# Reshaping a minibinder, swap by swap

The target is a DUF559 domain-containing protein from an Altiarchaeales archaeon.

Target sequence: MISQLAKSVRESLKKALPNTLIKEEEYISYKGQRLFFDFYLPTLHLYVEVQGVQHTEFVEHFHKDASAYRAQKKRDALKKEWCDLNDETLLCIHHNEIPISTADLLLKIEEAQNNG

Starting minibinder sequence: QVTENGRLTPETKARLRRLADRLAADFDRHIRALEQTPEGRRQIAAFRRSGGQYPADKNPLTADMLNELSAILRFIRDN

Every structure and binding outcome here is a computational prediction, and none comes from an experiment.

## 1. E68A

Problem: What does E68A do to binding?

Solution: It enhances predicted binding, and this design becomes the current lead. On binder helix 3, the glutamate hydrogen-bonds to target T20 and T43 and touches L44. Alanine only grazes this patch, but binder D64 and N67 gain hydrogen bonds to the target backbone at L21 and N19. A small side chain may let the helix settle against that loop.

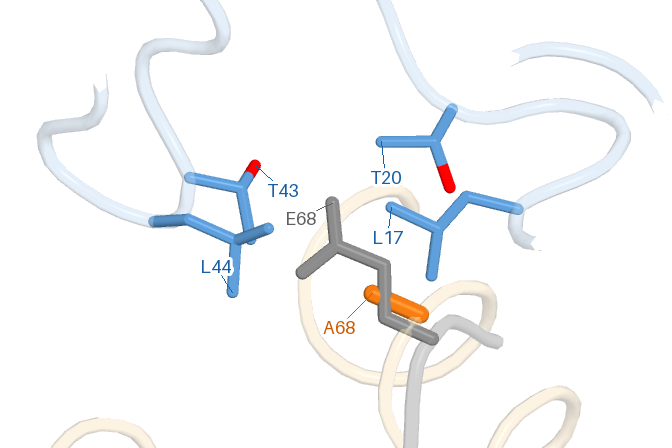
E68A, with the old side chain in gray, the new one in orange, and target L17, T20, T43 and L44 in blue. Throughout, dashed lines are the polar contacts of just the one model drawn; the text counts only contacts that most of the models share.

## 2. M65F

Problem: Does M65F improve or worsen binding?

Solution: Neither; the prediction looks neutral, so M65 stays. Both side chains reach target T43 from helix 3, and the ring finds no further partner.

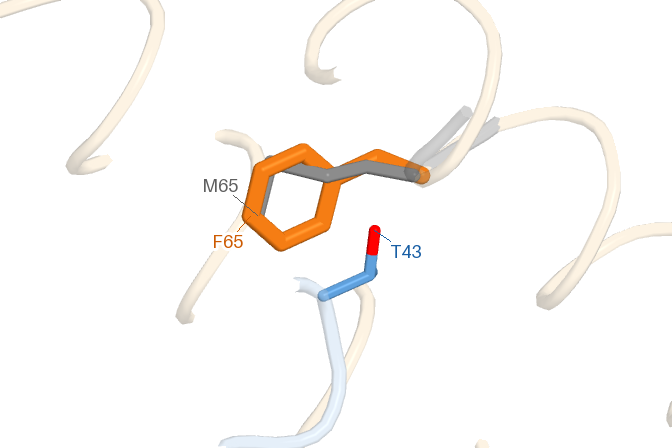
M65F beside target T43.

## 3. H30R

Problem: Does H30R favour binding or disfavour it?

Solution: Neither, it seems from the prediction, and the current lead stands. This helix 1 position makes no lasting contact with the target as histidine or arginine.

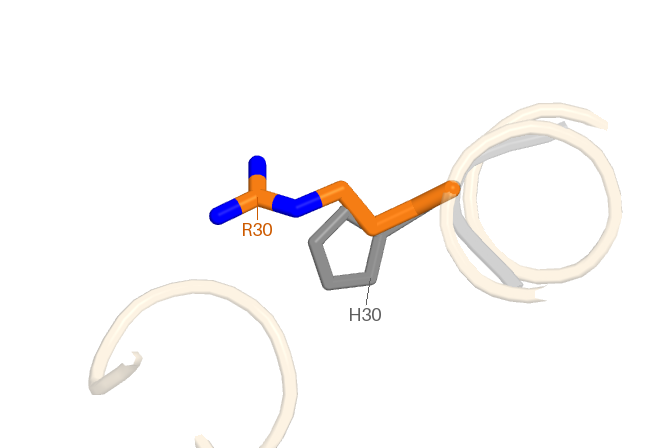
H30R, with no target residue near enough to draw.

## 4. R22H+F75L

Problem: Is R22H+F75L good or bad for binding?

Solution: Very bad, as modelled, so both swaps are dropped. On helix 1, histidine still touches target Q113 but loses arginine's hydrogen bond to its backbone. On helix 3, phenylalanine covers target T102, A103 and L106, while the smaller leucine keeps only T102. Either loss could matter.

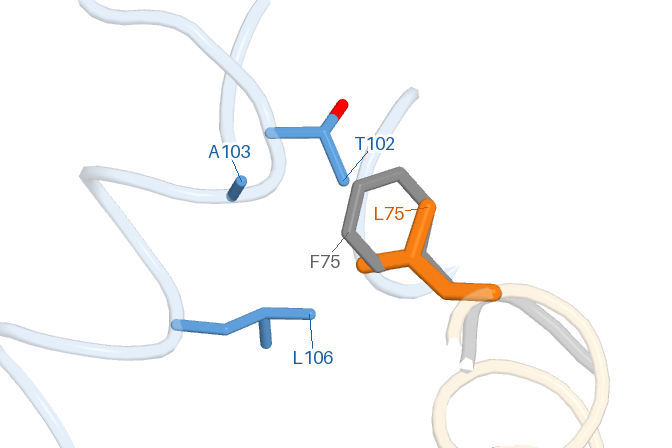
F75L beside target T102, A103 and L106.

## 5. R15M+D64Q

Problem: How does R15M+D64Q alter recognition of the target?

Solution: Predicted recognition worsens sharply, and the design is set aside. In the current lead, R15 on helix 1 rests against target L107 and forms a salt bridge with E110, while D64 on helix 3 hydrogen-bonds to target L21 and T43. The variant cannot be placed reliably, so its contacts are unknown. Methionine cannot form a salt bridge, though the longer glutamine may also contribute.

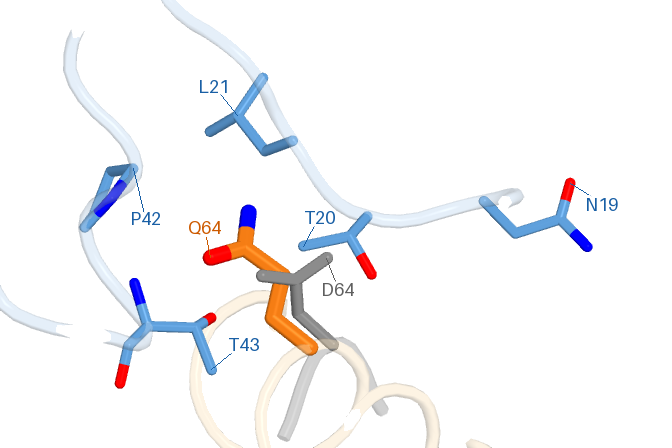
D64Q laid onto the current lead's pose, near target T20, L21 and T43.

## 6. Q53D

Problem: What effect does Q53D have on binding?

Solution: It leaves computed binding about the same and is not kept. Neither residue steadily engages the target from this binder loop, so the added charge probably has little to act on.

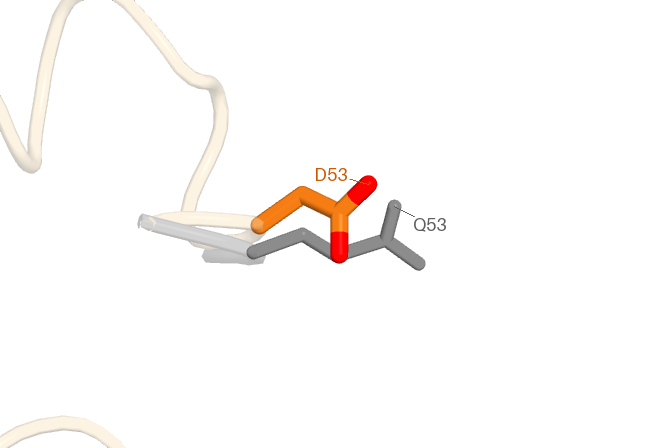
Q53D, with no target residue within drawing range.

## 7. L19I+L23F

Problem: Does L19I+L23F improve binding or worsen it?

Solution: It greatly worsens predicted binding, so both helix 1 leucines stay. Binder L19 nestles among target L106, I109 and E110, whereas isoleucine, which branches nearer the backbone, reaches only E110. Binder position 23 meets target L44 either way. Lost packing is a plausible cause, but the bulkier phenylalanine cannot be ruled out.

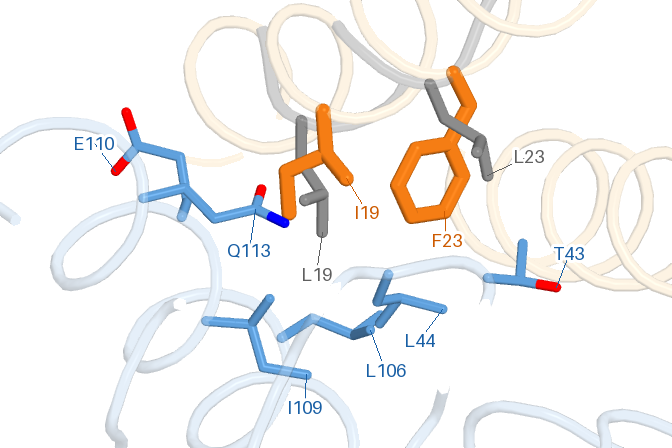
L19I+L23F facing target L44, L106, I109 and E110.

## 8. P60F

Problem: Is binding favoured or disfavoured by P60F?

Solution: Neither, the model suggests, and P60 remains. Although it sits on helix 3, this position has no persistent target partner before or after the swap.

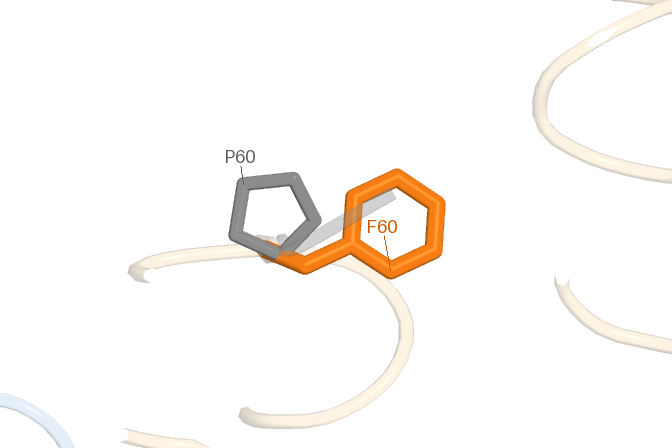
P60F, with no target residue close enough to show.

## 9. A68L

Problem: Good or bad for binding: A68L?

Solution: Very bad in the prediction, so alanine stays. Alanine just brushes target L17, T20 and T43, while leucine presses against L17, T43 and L44. Meanwhile, binder L19 loses target L106 and binder I72 loses target L17. The extra bulk may prop helix 3 away, gaining local contact at the expense of the wider fit.

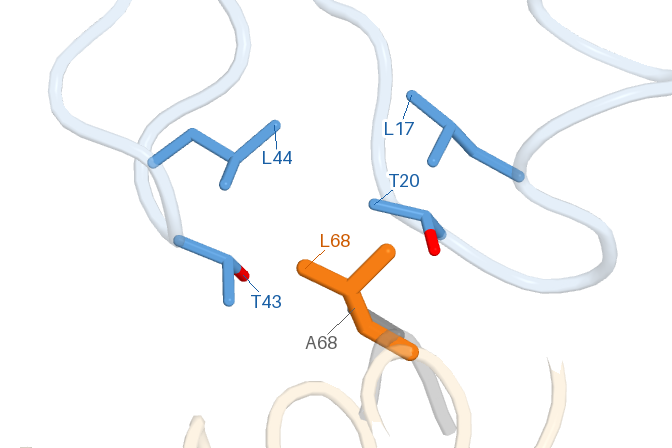
A68L among target L17, T20, T43 and L44.

## 10. R15V+L16N

Problem: How does R15V+L16N change the way the binder recognises its target?

Solution: Modelled recognition becomes far worse, and the current lead holds. No dependable bound arrangement emerges. Valine gives up the charge that pairs with target E110, and polar asparagine replaces a leucine lying against target L106 and L107. Either could undermine helix 1's hold.

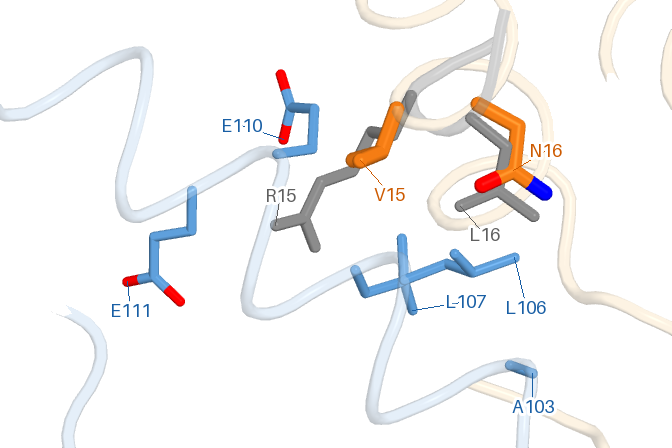
R15V+L16N overlaid on the current lead's pose, near target L106, L107 and E110.

## 11. D64H

Problem: What happens to binding with D64H?

Solution: Predicted binding is essentially unchanged, so D64 stays. Aspartate hydrogen-bonds to target T43 and the L21 backbone. Histidine keeps the L21 bond and trades T43 for the N19 backbone, which may be an even exchange.

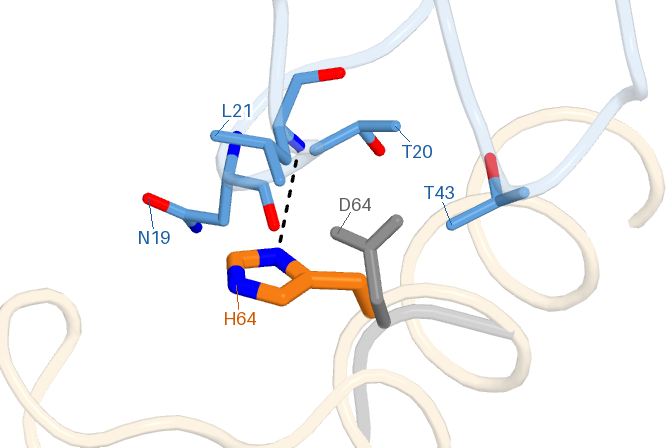
D64H beside target N19, T20, L21 and T43.

## 12. D64A+F75M

Problem: Is binding improved or worsened by D64A+F75M?

Solution: It is predicted to be much worse, and neither swap is kept. Alanine still touches target T20 and L21 but cannot supply aspartate's hydrogen bonds. Methionine retains target L106 while losing the ring's contacts with T102 and A103. Both ends of helix 3's contact surface change, so their effects cannot be separated.

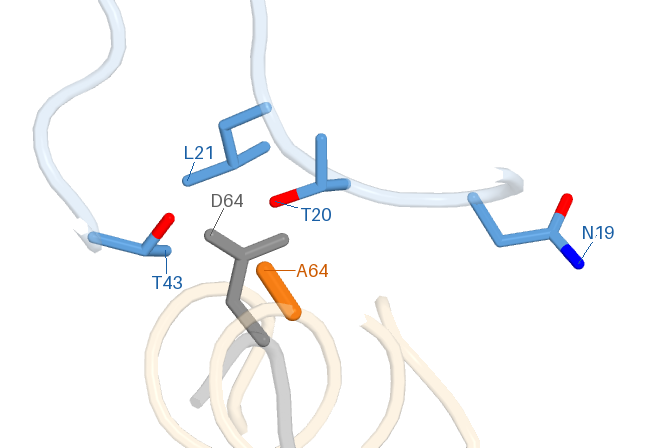
D64A beside target N19, T20, L21 and T43.

## 13. M65Y

Problem: Does M65Y favour or disfavour binding?

Solution: Apparently neither in the model, so methionine remains. Tyrosine leans on target T43 just as methionine and phenylalanine do, suggesting that this position has room for a ring but no need for one.

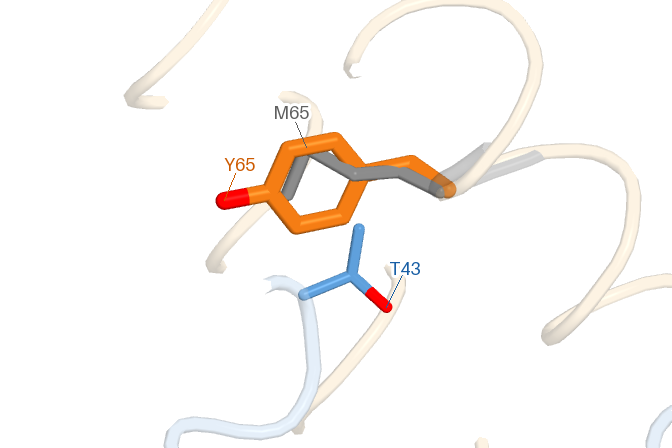
M65Y next to target T43.

## 14. R22Y+A71R

Problem: Is R22Y+A71R good for binding, or bad?

Solution: Bad, as computed, and the pair is discarded. On helix 3, the new arginine keeps alanine's contact with target P18, adds L17, and hydrogen-bonds to the K15 and A16 backbone. However, tyrosine loses the hydrogen bond to target Q113, and binder N67 loses its bond to target N19. The losses may outweigh the gains.

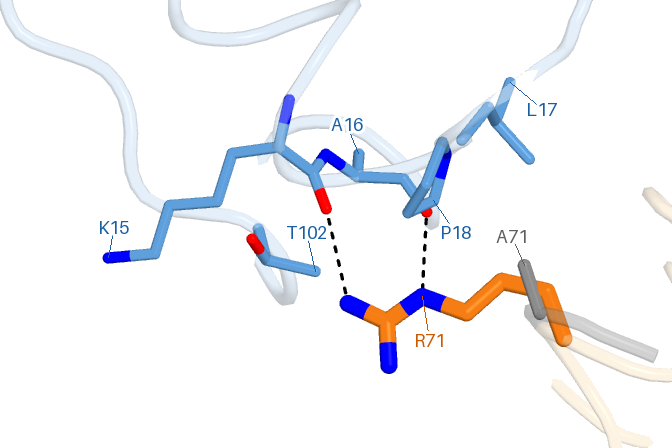
A71R near target K15, A16, L17 and P18.

## 15. L19I+F75I

Problem: How does L19I+F75I affect recognition?

Solution: Predicted recognition deteriorates badly, leaving the current lead in place. Binder L19 and F75 both meet target L106, from different helices. Isoleucine is also hydrophobic but may be a poor shape at either site. The variant's placement is too uncertain to tell.

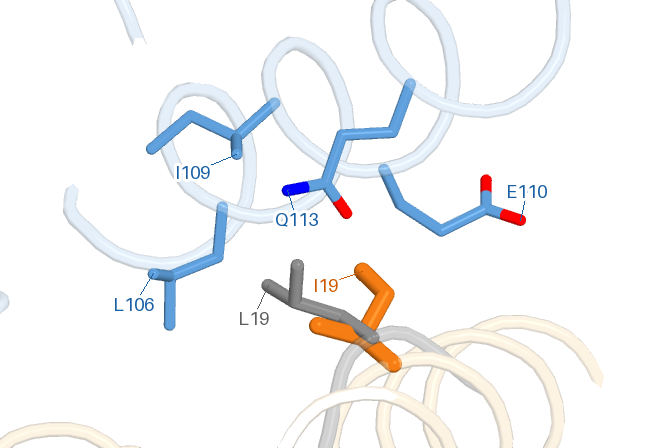
L19I superimposed on the current lead's pose, near target L106, I109 and E110.

## 16. L8D+R18H

Problem: What does L8D+R18H do to binding?

Solution: It severely impairs modelled binding and is rejected. Binder L8, in a loop, skims target A103, while R18 on helix 1 forms a salt bridge with target E110. The variant has no trustworthy bound structure. A shorter, mostly neutral histidine would probably lose the bridge, and aspartate may disturb the loop.

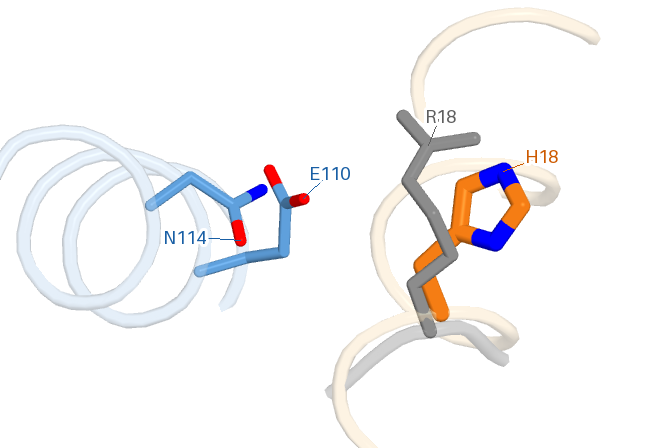
R18H laid onto the current lead's pose, near target E110 and N114.

## 17. H30R+L61R

Problem: Does H30R+L61R improve or worsen binding?

Solution: It improves predicted binding, and both swaps join E68A in the current lead. Binder position 30 still has no steady target contact. On helix 3, leucine grazes target T43, and arginine lightly reaches H45 as well. Elsewhere, binder N67 and A71 gain packing against target N19 and L17, respectively.

H30R alone looks neutral, which points to L61R or the combination. These modest contact changes do not fully explain the gain.

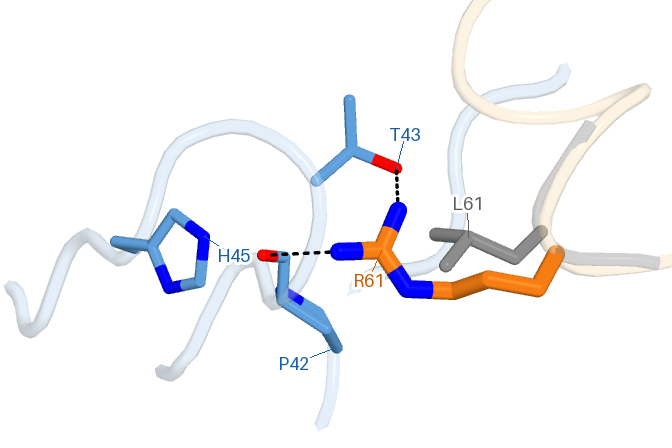
L61R near target P42, T43 and H45.

## 18. R22Y+N67G

Problem: Does R22Y+N67G favour binding or disfavour it?

Solution: It strongly disfavours predicted binding, so neither swap is kept. Tyrosine touches target Q113 as arginine does. Glycine loses asparagine's packing and backbone hydrogen bond with target N19, and binder A71 parts from target L17 and P18. Glycine's flexibility may also loosen helix 3, though neither swap is tested alone.

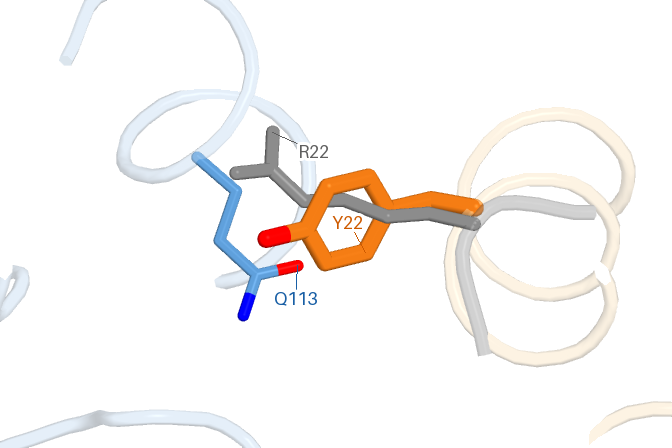
R22Y beside target Q113.

## What this target wants

The best design overall is design 17, carrying H30R+L61R+E68A. Its predicted binding is far better than the starting design's, and its interface is modelled with confidence.

Final sequence: QVTENGRLTPETKARLRRLADRLAADFDRRIRALEQTPEGRRQIAAFRRSGGQYPADKNPRTADMLNALSAILRFIRDN

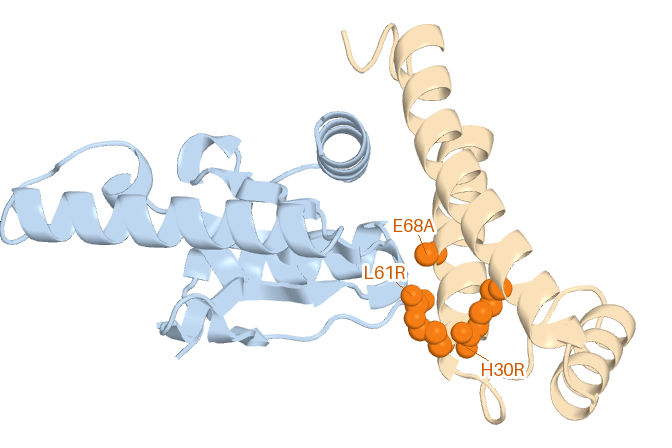
The final complex, with the target in pale blue, the binder in pale orange and the side chains changed from the start as orange spheres.

Along binder helix 1, the predictions favour leucines flanked by arginines. L16 and L19 cover the target's hydrophobic L106, L107 and I109, and binder L23 meets target L44. Binder R15 and R18 pair with target E110, while binder R22 lies against target Q113.

On helix 3, they favour a small residue at 68, where alanine beats both glutamate and leucine. Hydrogen-bonding side chains at 64 (aspartate or histidine) and 67 (asparagine) suit the backbone of the target's N19 to L21 loop. Binder A71 and I72 supply nonpolar contact around target L17 and P18, and the binder's F75 ring spans target T102, A103 and L106. Arginines at binder 30 and 61 help as a pair, while the swaps tried at 53, 60 and 65 make little difference.

The predictions argue against bulk at binder 68, removing the arginines that face target E110, stripping away the hydrogen bonds to the target loop, and replacing binder L19 or F75 even with the other hydrophobic residues tried. Only the warning about position 68 rests on single swaps; the others are inferred from pairs.